Substitutions in a nanobody against a Bauldia PepSY domain-containing protein

The target is a PepSY domain-containing protein from Bauldia: MLLAAGPSGLATTAHAAGCLSASEARAAVQSGQAVPLSRMLKAIRQTAGGEVLPSPQLCDAGGRLVYYVSVLARNGKVTRLTVDAASGSILGY

The starting nanobody, numbered sequentially along its chain: QLQLVESGGGLVQAGGSMRLSCAASRNIEGLYMGWHRQAPGKQRELVAKIFLSLTKYADSVKGRFTISRDNTKNTVYLQMNSLKVEDTAVYYCAAGKGYDSWDYWGQGTQVTVSS

Predicted complex (target, then binder):
């Protein structure tokens, strides 16, 4: 982890606040706390009407573990889905 | 199967500090770990929980309490600072699979904050 302090004193972390690192996301899946996103891809594509983009995030939202997934719709728009990681249920977009 | 044993409770004056410990009988890395409390005549409430690097606190303790863990000792801690009389309760360690689904509980430790 590299802290870069610019002239204005801006501190930037490597993660978005409340999100797991890649290694932590793997641990969450291995422990059974999160359903692997690969199991939800068909449902995500059907719900959002497009293709899942790389680099989903696994984060805490109000004490619930969720995936934030970006989808490129057939019309070229990018939408963001929220998926409950424990159940695999799509919560919103 | 999973045994949780709390320690560190007792009597403390308001404004003081106290650290609770929760020793687990096996590896806790893949579980949500949490501290709950129950004051006389009140329902048990979540105080803090931790999973990997993710933490969450009740509003009433935010900024005063810190949950942490040591996976090498299978132990979870609750550092309680700036204690108030309202913090008087039995404190319970719990473990589970998230979303307030707590499958394992300790016996509890009394924390009493005197004015």
């Amino acid at each position: 982890m590299l802290l870069a302090a610019g002239p204005s004193g801006l501190a930037t972390t490597a993660h978005a606040a409340g999100c797991l690192s890649a290694s932590e996301a793997r641990a969450a899946v291995q422990s059974g706390q999160a359903v692997p996103l690969s199991r939800m891809l068909k449902a995500i594509r059907q719900t959002a009407g497009g293709e899942v983009l790389p680099s989903p995030q696994l984060c805490d939202a109000g004490g619930r573990l969720v995936y934030y997934v970006s989808v490129l719709a057939r019309n070229g728009k990018v939408t963001r889905l929220t998926v409950d990681a424990a159940s695999g249920s799509i919560l919103g977009y | 199967q999973l045994q949780l044993v709390e320690s560190g409770g007792g009597l403390v004056q308001a404004g003081g500090s106290m650290r609770l410990s929760c020793a687990a009988s096996r590896n806790i890395e893949g579980l949500y770990m949490g501290w709950h409390r129950q004051a006389p005549g009140k329902q048990r409430e979540l105080v803090a929980k931790i999973f990997l690097s993710l933490t969450k606190y009740a509003d009433s303790v935010k900024g005063r309490f810190t949950i942490s863990r040591d996976n090498t000792k299978n132990t979870v801690y609750l550092q309680m600072n700036s204690l108030k009389v309202e913090d008087t309760a039995v404190y319970y360690c719990a473990a589970g699979k998230g979303y307030d689904s707590w499958d394992y509980w300790g016996q509890g430790t009394q924390v009493t904050v005197s004015s």

All structures and effects on binding described here are computed predictions, not measurements.

The first step puts aspartate in place of Gly30 in the nanobody's CDR1, and the result is a better predicted binder. The backbone keeps its hydrogen bond to target Gln33, and the new side chain rests against target Ser31. Elsewhere, binder Leu52 gains contact with target Ala27, and binder Lys56 with target Gly62, so the benefit may come from a small shift in overall fit more than from the aspartate itself. This variant becomes the working design.

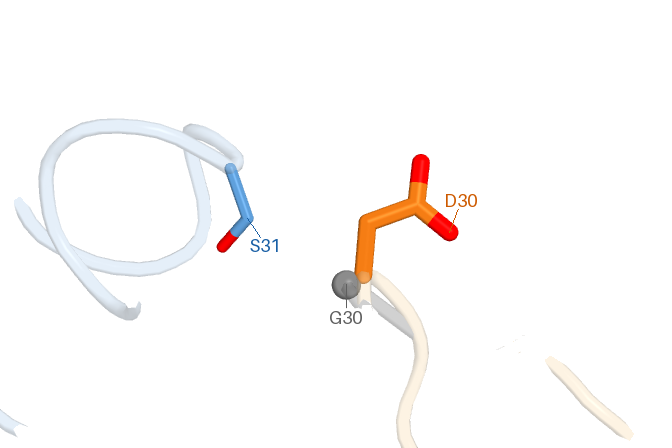
Aspartate in place of Gly30 near target Ser31, with the old residue in gray, the new one in orange and the target in blue. Throughout, dashed lines are the polar contacts of just the one model drawn; the description keeps to bonds found in a majority of the models.

With aspartate in place of Tyr99 in CDR3, the design comes out far behind in the prediction. The tyrosine lies against target Gly63 and Arg64 and hydrogen-bonds to the arginine, whereas the variant cannot be placed reliably on the target. A negative charge might seem a good partner for Arg64, but the short side chain probably cannot replace the ring's broad surface. Tyr99 stays.

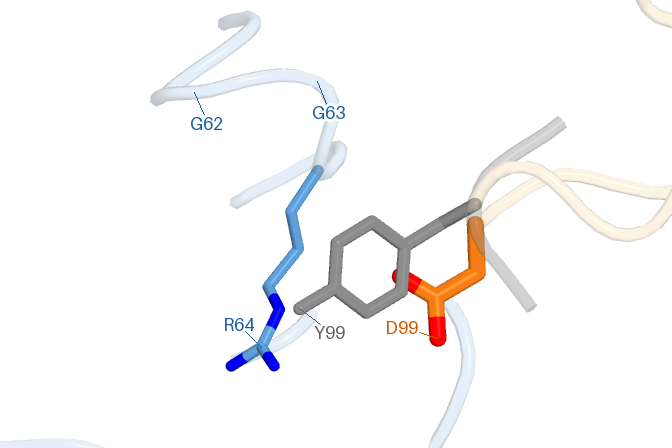
Aspartate in place of Tyr99, with target Gly62, Gly63 and Arg64.

Phenylalanine in place of Leu52 in CDR2 makes a poorer predicted binder. The ring meets the same target residues as the leucine, namely Leu20 and the helix residues Glu24, Ala27 and Ala28, but the backbone hydrogen bond from binder Gly96 to target Gln33 disappears. The extra bulk may nudge the nanobody out of position, and the working design keeps its leucine.

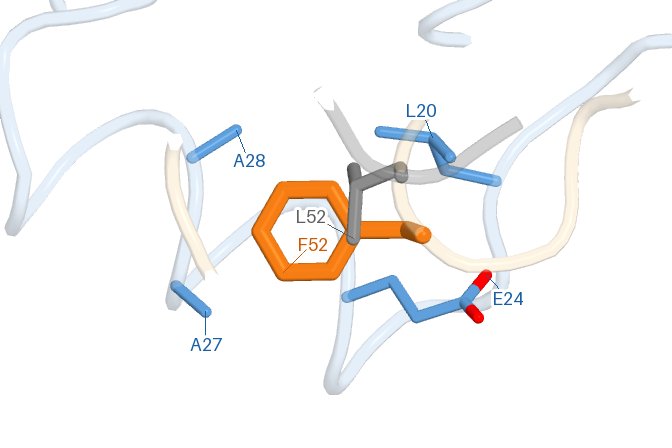
Phenylalanine in place of Leu52, with target Leu20, Glu24, Ala27 and Ala28.

The next step, glycine in place of Ser53, falls far behind in the prediction. This CDR2 serine hydrogen-bonds to target Glu24 through both its backbone and its hydroxyl, and without it no dependable binding arrangement emerges. Glycine removes the hydroxyl and makes the backbone more flexible, either of which could loosen the hold on the carboxylate. Ser53 is retained.

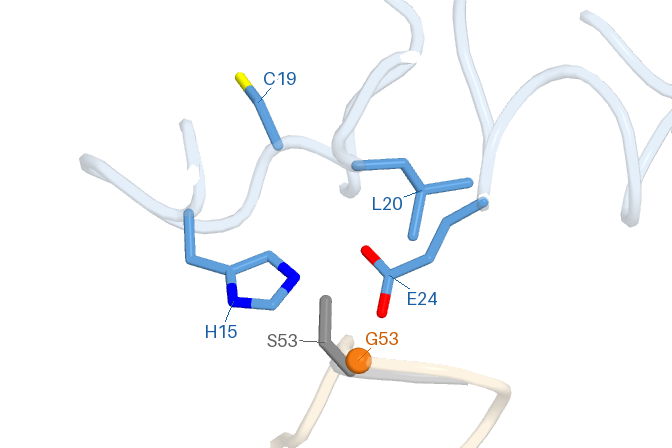
Glycine in place of Ser53, with target His15, Cys19, Leu20 and Glu24.

A variant with lysine in place of Tyr99 is a poorer predicted binder and is set aside. The lysine only grazes target Gly63 and loses the tyrosine's packing and hydrogen bond with target Arg64. Binder Lys49, Leu52 and Lys56 also lose their packing against target Gly63, Ala27 and Gly62, respectively. A flexible, positively charged chain seems a poor substitute for a flat ring beside an arginine.

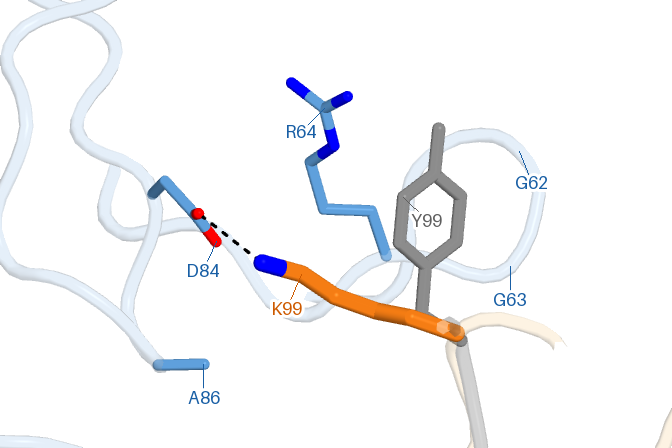
Lysine in place of Tyr99, with target Gly62, Gly63, Arg64, Asp84 and Ala86.

Putting lysine in place of Phe51 in CDR2 gives a much poorer predicted binder. The phenylalanine covers target Ala28 and Gln33, while the modelled complex with lysine is too uncertain to assign contacts. The likely cost is that a charged group, which prefers water, replaces a ring suited to the small nonpolar surface of Ala28. Phe51 remains.

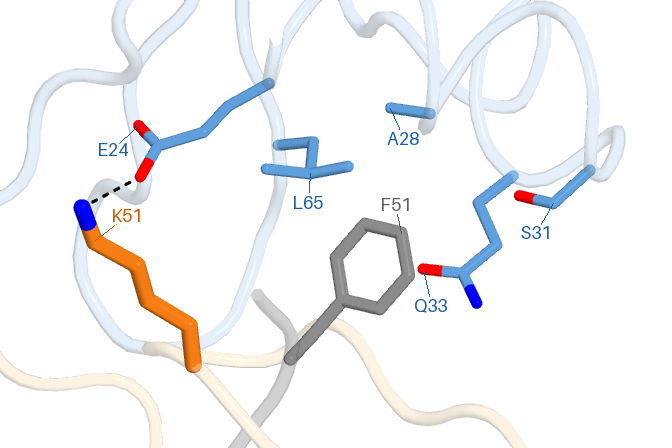
Lysine in place of Phe51, with target Glu24, Ala28, Ser31, Gln33 and Leu65.

Threonine in place of Tyr32 in CDR1 comes out far ahead in the prediction. Where the tyrosine simply leans on target Gln33, the threonine hydrogen-bonds to it. Binder Tyr99 also gains a backbone hydrogen bond to Gln33, along with packing and a hydrogen bond to target Asp60, although binder Lys56 loses touch with target Gly62. The smaller residue plausibly gives the glutamine's amide a polar partner while leaving room for CDR3 to settle closer. Thr32 joins Asp30 in the working design.

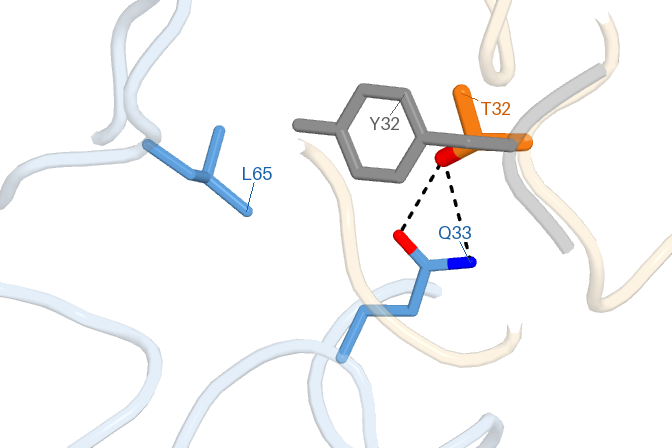
Threonine in place of Tyr32, with target Gln33 and Leu65.

With asparagine in place of Asp100 in CDR3, predicted binding is about the same. The aspartate only brushes target Gly63 and Arg64, while the asparagine, whose amide can act as a donor, hydrogen-bonds to the backbone of Gly63. A bond at the edge of an interface may do little more than replace one to water. The substitution is not carried forward.

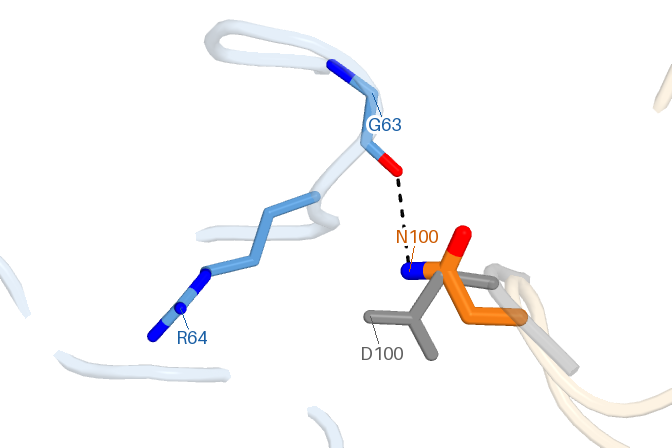
Asparagine in place of Asp100, with target Gly63 and Arg64.

Arginine in place of Tyr99 leaves the design far behind in the prediction. In the working design, the tyrosine now fits against target Asp60, Gly63, Arg64 and Leu65, hydrogen-bonding to Asp60 through its side chain and to target Gln33 through its backbone. Arginine keeps only faint contact with Gly63 and Leu65 and forms no salt bridge to Asp60. Together with the aspartate and lysine results, this suggests that the site suits a neutral ring with a hydroxyl better than a charge of either sign. Tyr99 is kept.

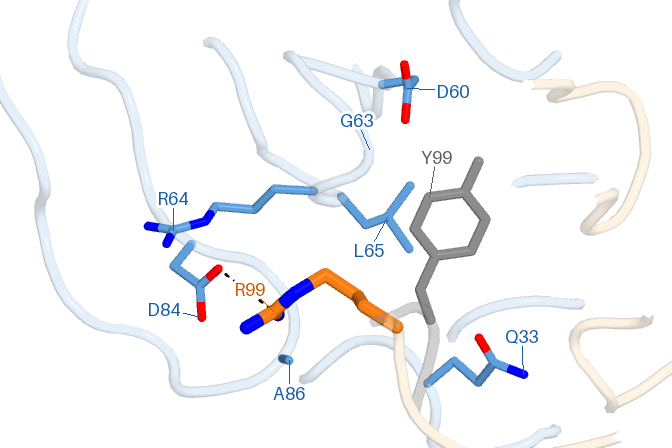
Arginine in place of Tyr99, with target residues including Gln33, Asp60, Gly63, Arg64 and Leu65.

Returning to glycine in place of Asp30 makes little difference to predicted binding. The contact with target Ser31 goes, but the backbone hydrogen bond to target Gln33 survives. The aspartate's earlier advantage does not show in this background, perhaps because Thr32 now helps secure CDR1. The working design continues with Asp30.

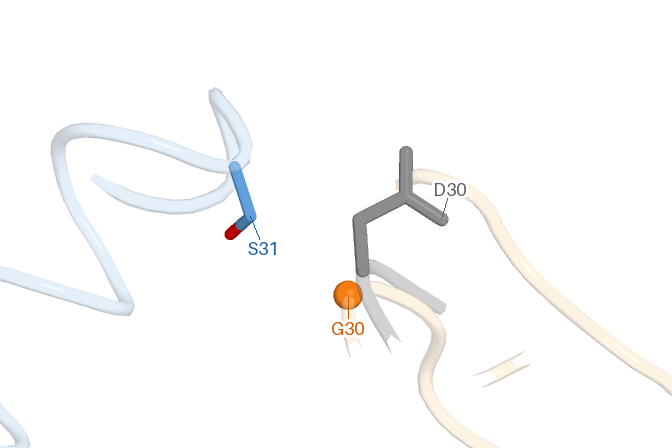
Glycine in place of Asp30, with target Ser31.

A step with asparagine in place of Lys56 in CDR2 yields a better predicted binder. The lysine lies against target Gly63, whereas the asparagine sits against target Asp60 and hydrogen-bonds to it. Charge alone would favor lysine near an aspartate, but the shorter amide appears to have the more suitable reach. Asn56 enters the working design, sharing Asp60 as a partner with binder Tyr99.

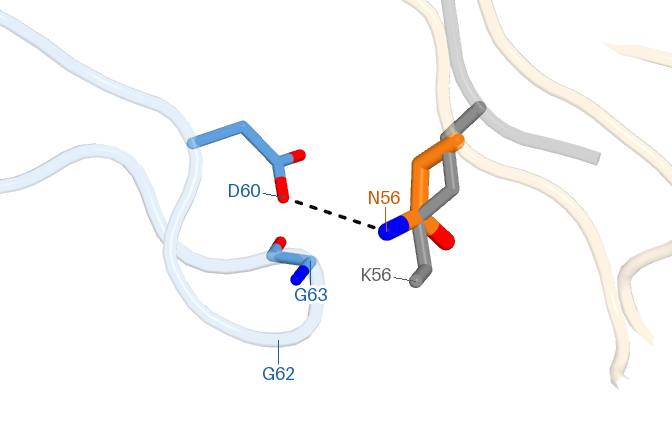
Asparagine in place of Lys56, with target Asp60, Gly62 and Gly63.

Asparagine in place of Leu52 comes out behind in the prediction and is dropped. Leucine spans target Leu20, Glu24 and Ala28, but asparagine retains only Glu24. The two side chains are similar in size, so the loss probably reflects a polar amide's poor match to the nonpolar Leu20 and Ala28.

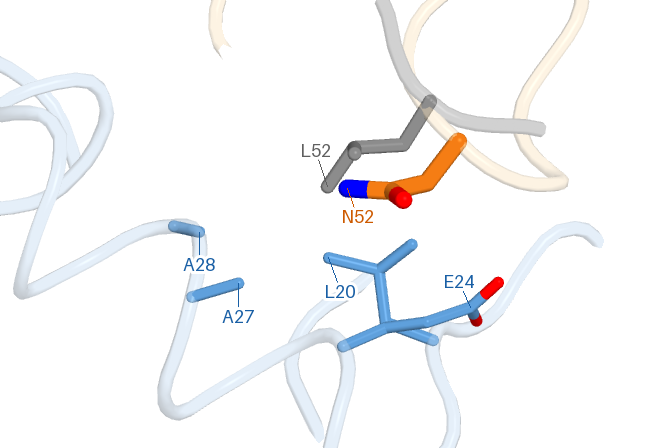
Asparagine in place of Leu52, with target Leu20, Glu24, Ala27 and Ala28.

Serine in place of Gly98 in CDR3 is roughly level with the working design in the prediction. Either residue only skims target Gln33, and the added hydroxyl finds no partner on the target. Gly98 stays.

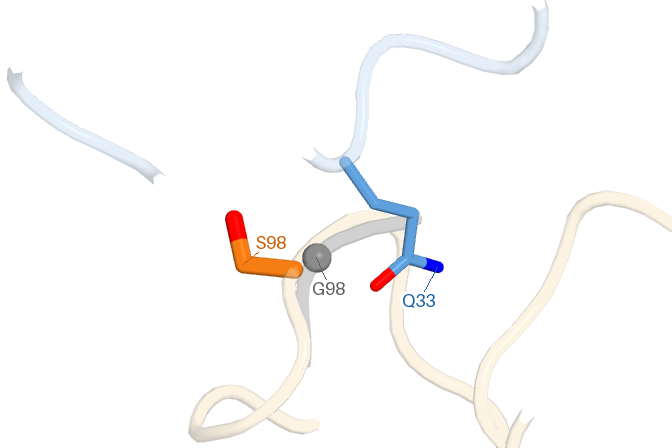
Serine in place of Gly98, with target Gln33.

With threonine in place of Asp30, predicted binding hardly moves. At this stage the aspartate contributes only its backbone hydrogen bond to target Gln33. Threonine preserves that bond and adds contact with target Ser31, while binder Gly96 loses its backbone bond to Gln33. The changes may offset each other, or both may be minor. Asp30 is retained.

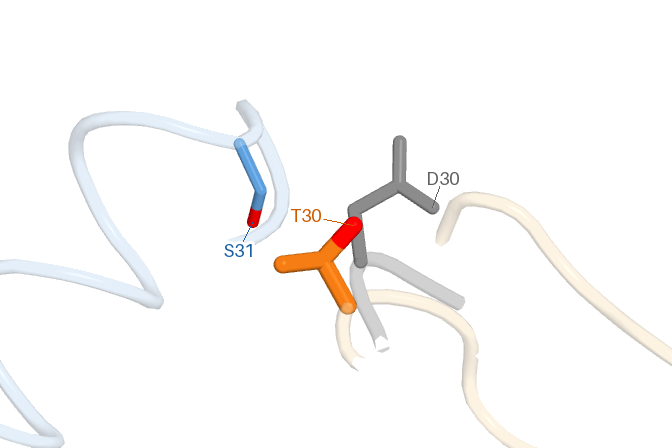
Threonine in place of Asp30, with target Ser31.

Arginine in place of Lys97 in CDR3 comes out neither clearly ahead nor behind in the prediction. Both residues are long and positively charged, and both make only glancing contact with target Gly32 and Gln33, which likely explains the indifference. The working design keeps Lys97.

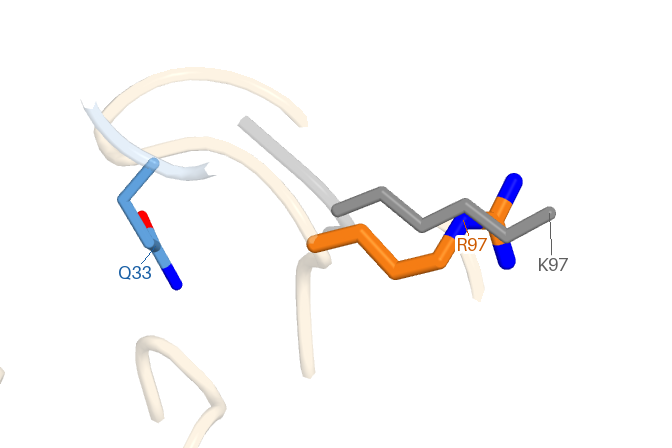
Arginine in place of Lys97, with target Gln33.

Putting asparagine in place of Gly98 leaves predicted binding essentially unchanged. The glycine's marginal contact with target Gln33 extends to target Gly32 and Ala86 but remains light, and binder Asp100 comes close to the similarly charged target Asp84. Neither the added contact nor the possible repulsion has a clear net effect, and the substitution is not adopted.

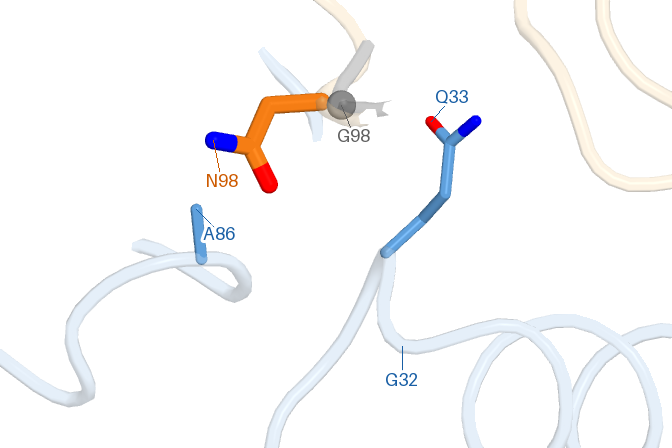
Asparagine in place of Gly98, with target Gly32, Gln33 and Ala86.

The best design overall carries aspartate in place of Gly30, threonine in place of Tyr32 and asparagine in place of Lys56. It is a far better predicted binder than the starting nanobody, and its interface is modelled with confidence.

Its sequence is: QLQLVESGGGLVQAGGSMRLSCAASRNIEDLTMGWHRQAPGKQRELVAKIFLSLTNYADSVKGRFTISRDNTKNTVYLQMNSLKVEDTAVYYCAAGKGYDSWDYWGQGTQVTVSS

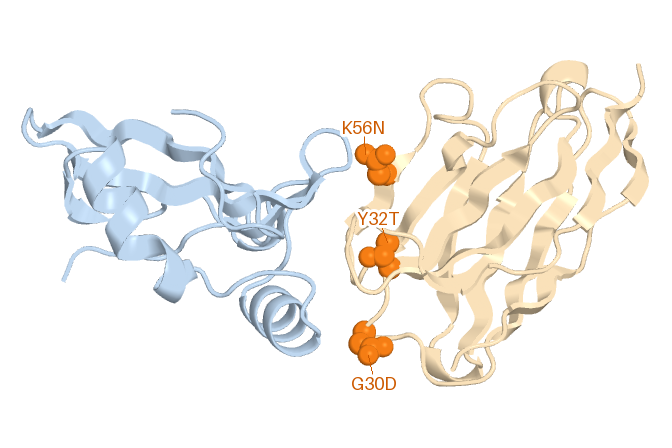
The whole final complex, with the target in pale blue, the nanobody in pale orange and the side chains that differ from the start as orange spheres.

Against this target, the predictions favor neutral hydrogen-bonding partners for the target's Gln33, Asp60 and Glu24. Gln33 is best served by a small polar side chain at binder position 32, with threonine far ahead of tyrosine, and it also bonds to the backbone of binder residues 30, 96 and 99. Asp60 pairs with binder Asn56 and Tyr99, and Glu24 with the hydroxyl and backbone of binder Ser53. For packing, the predictions favor the ring of binder Phe51 over target Ala28 and Gln33, a medium aliphatic residue such as Leu52 against target Leu20 and the helix, and the ring of Tyr99 along target Gly63 to Leu65. Binder Lys49 bonds to the backbone of target Gly63, and binder Leu54 covers target Gly18 to Leu20 and Asp60, but neither is varied here.

The changes to avoid in the binder, by the same predictions, are a charged residue at position 99, lysine at 51, glycine at 53, and a bulkier or polar residue at 52. The substitutions tried at positions 97, 98 and 100 matter little, as do those at 30 in designs that already carry Thr32.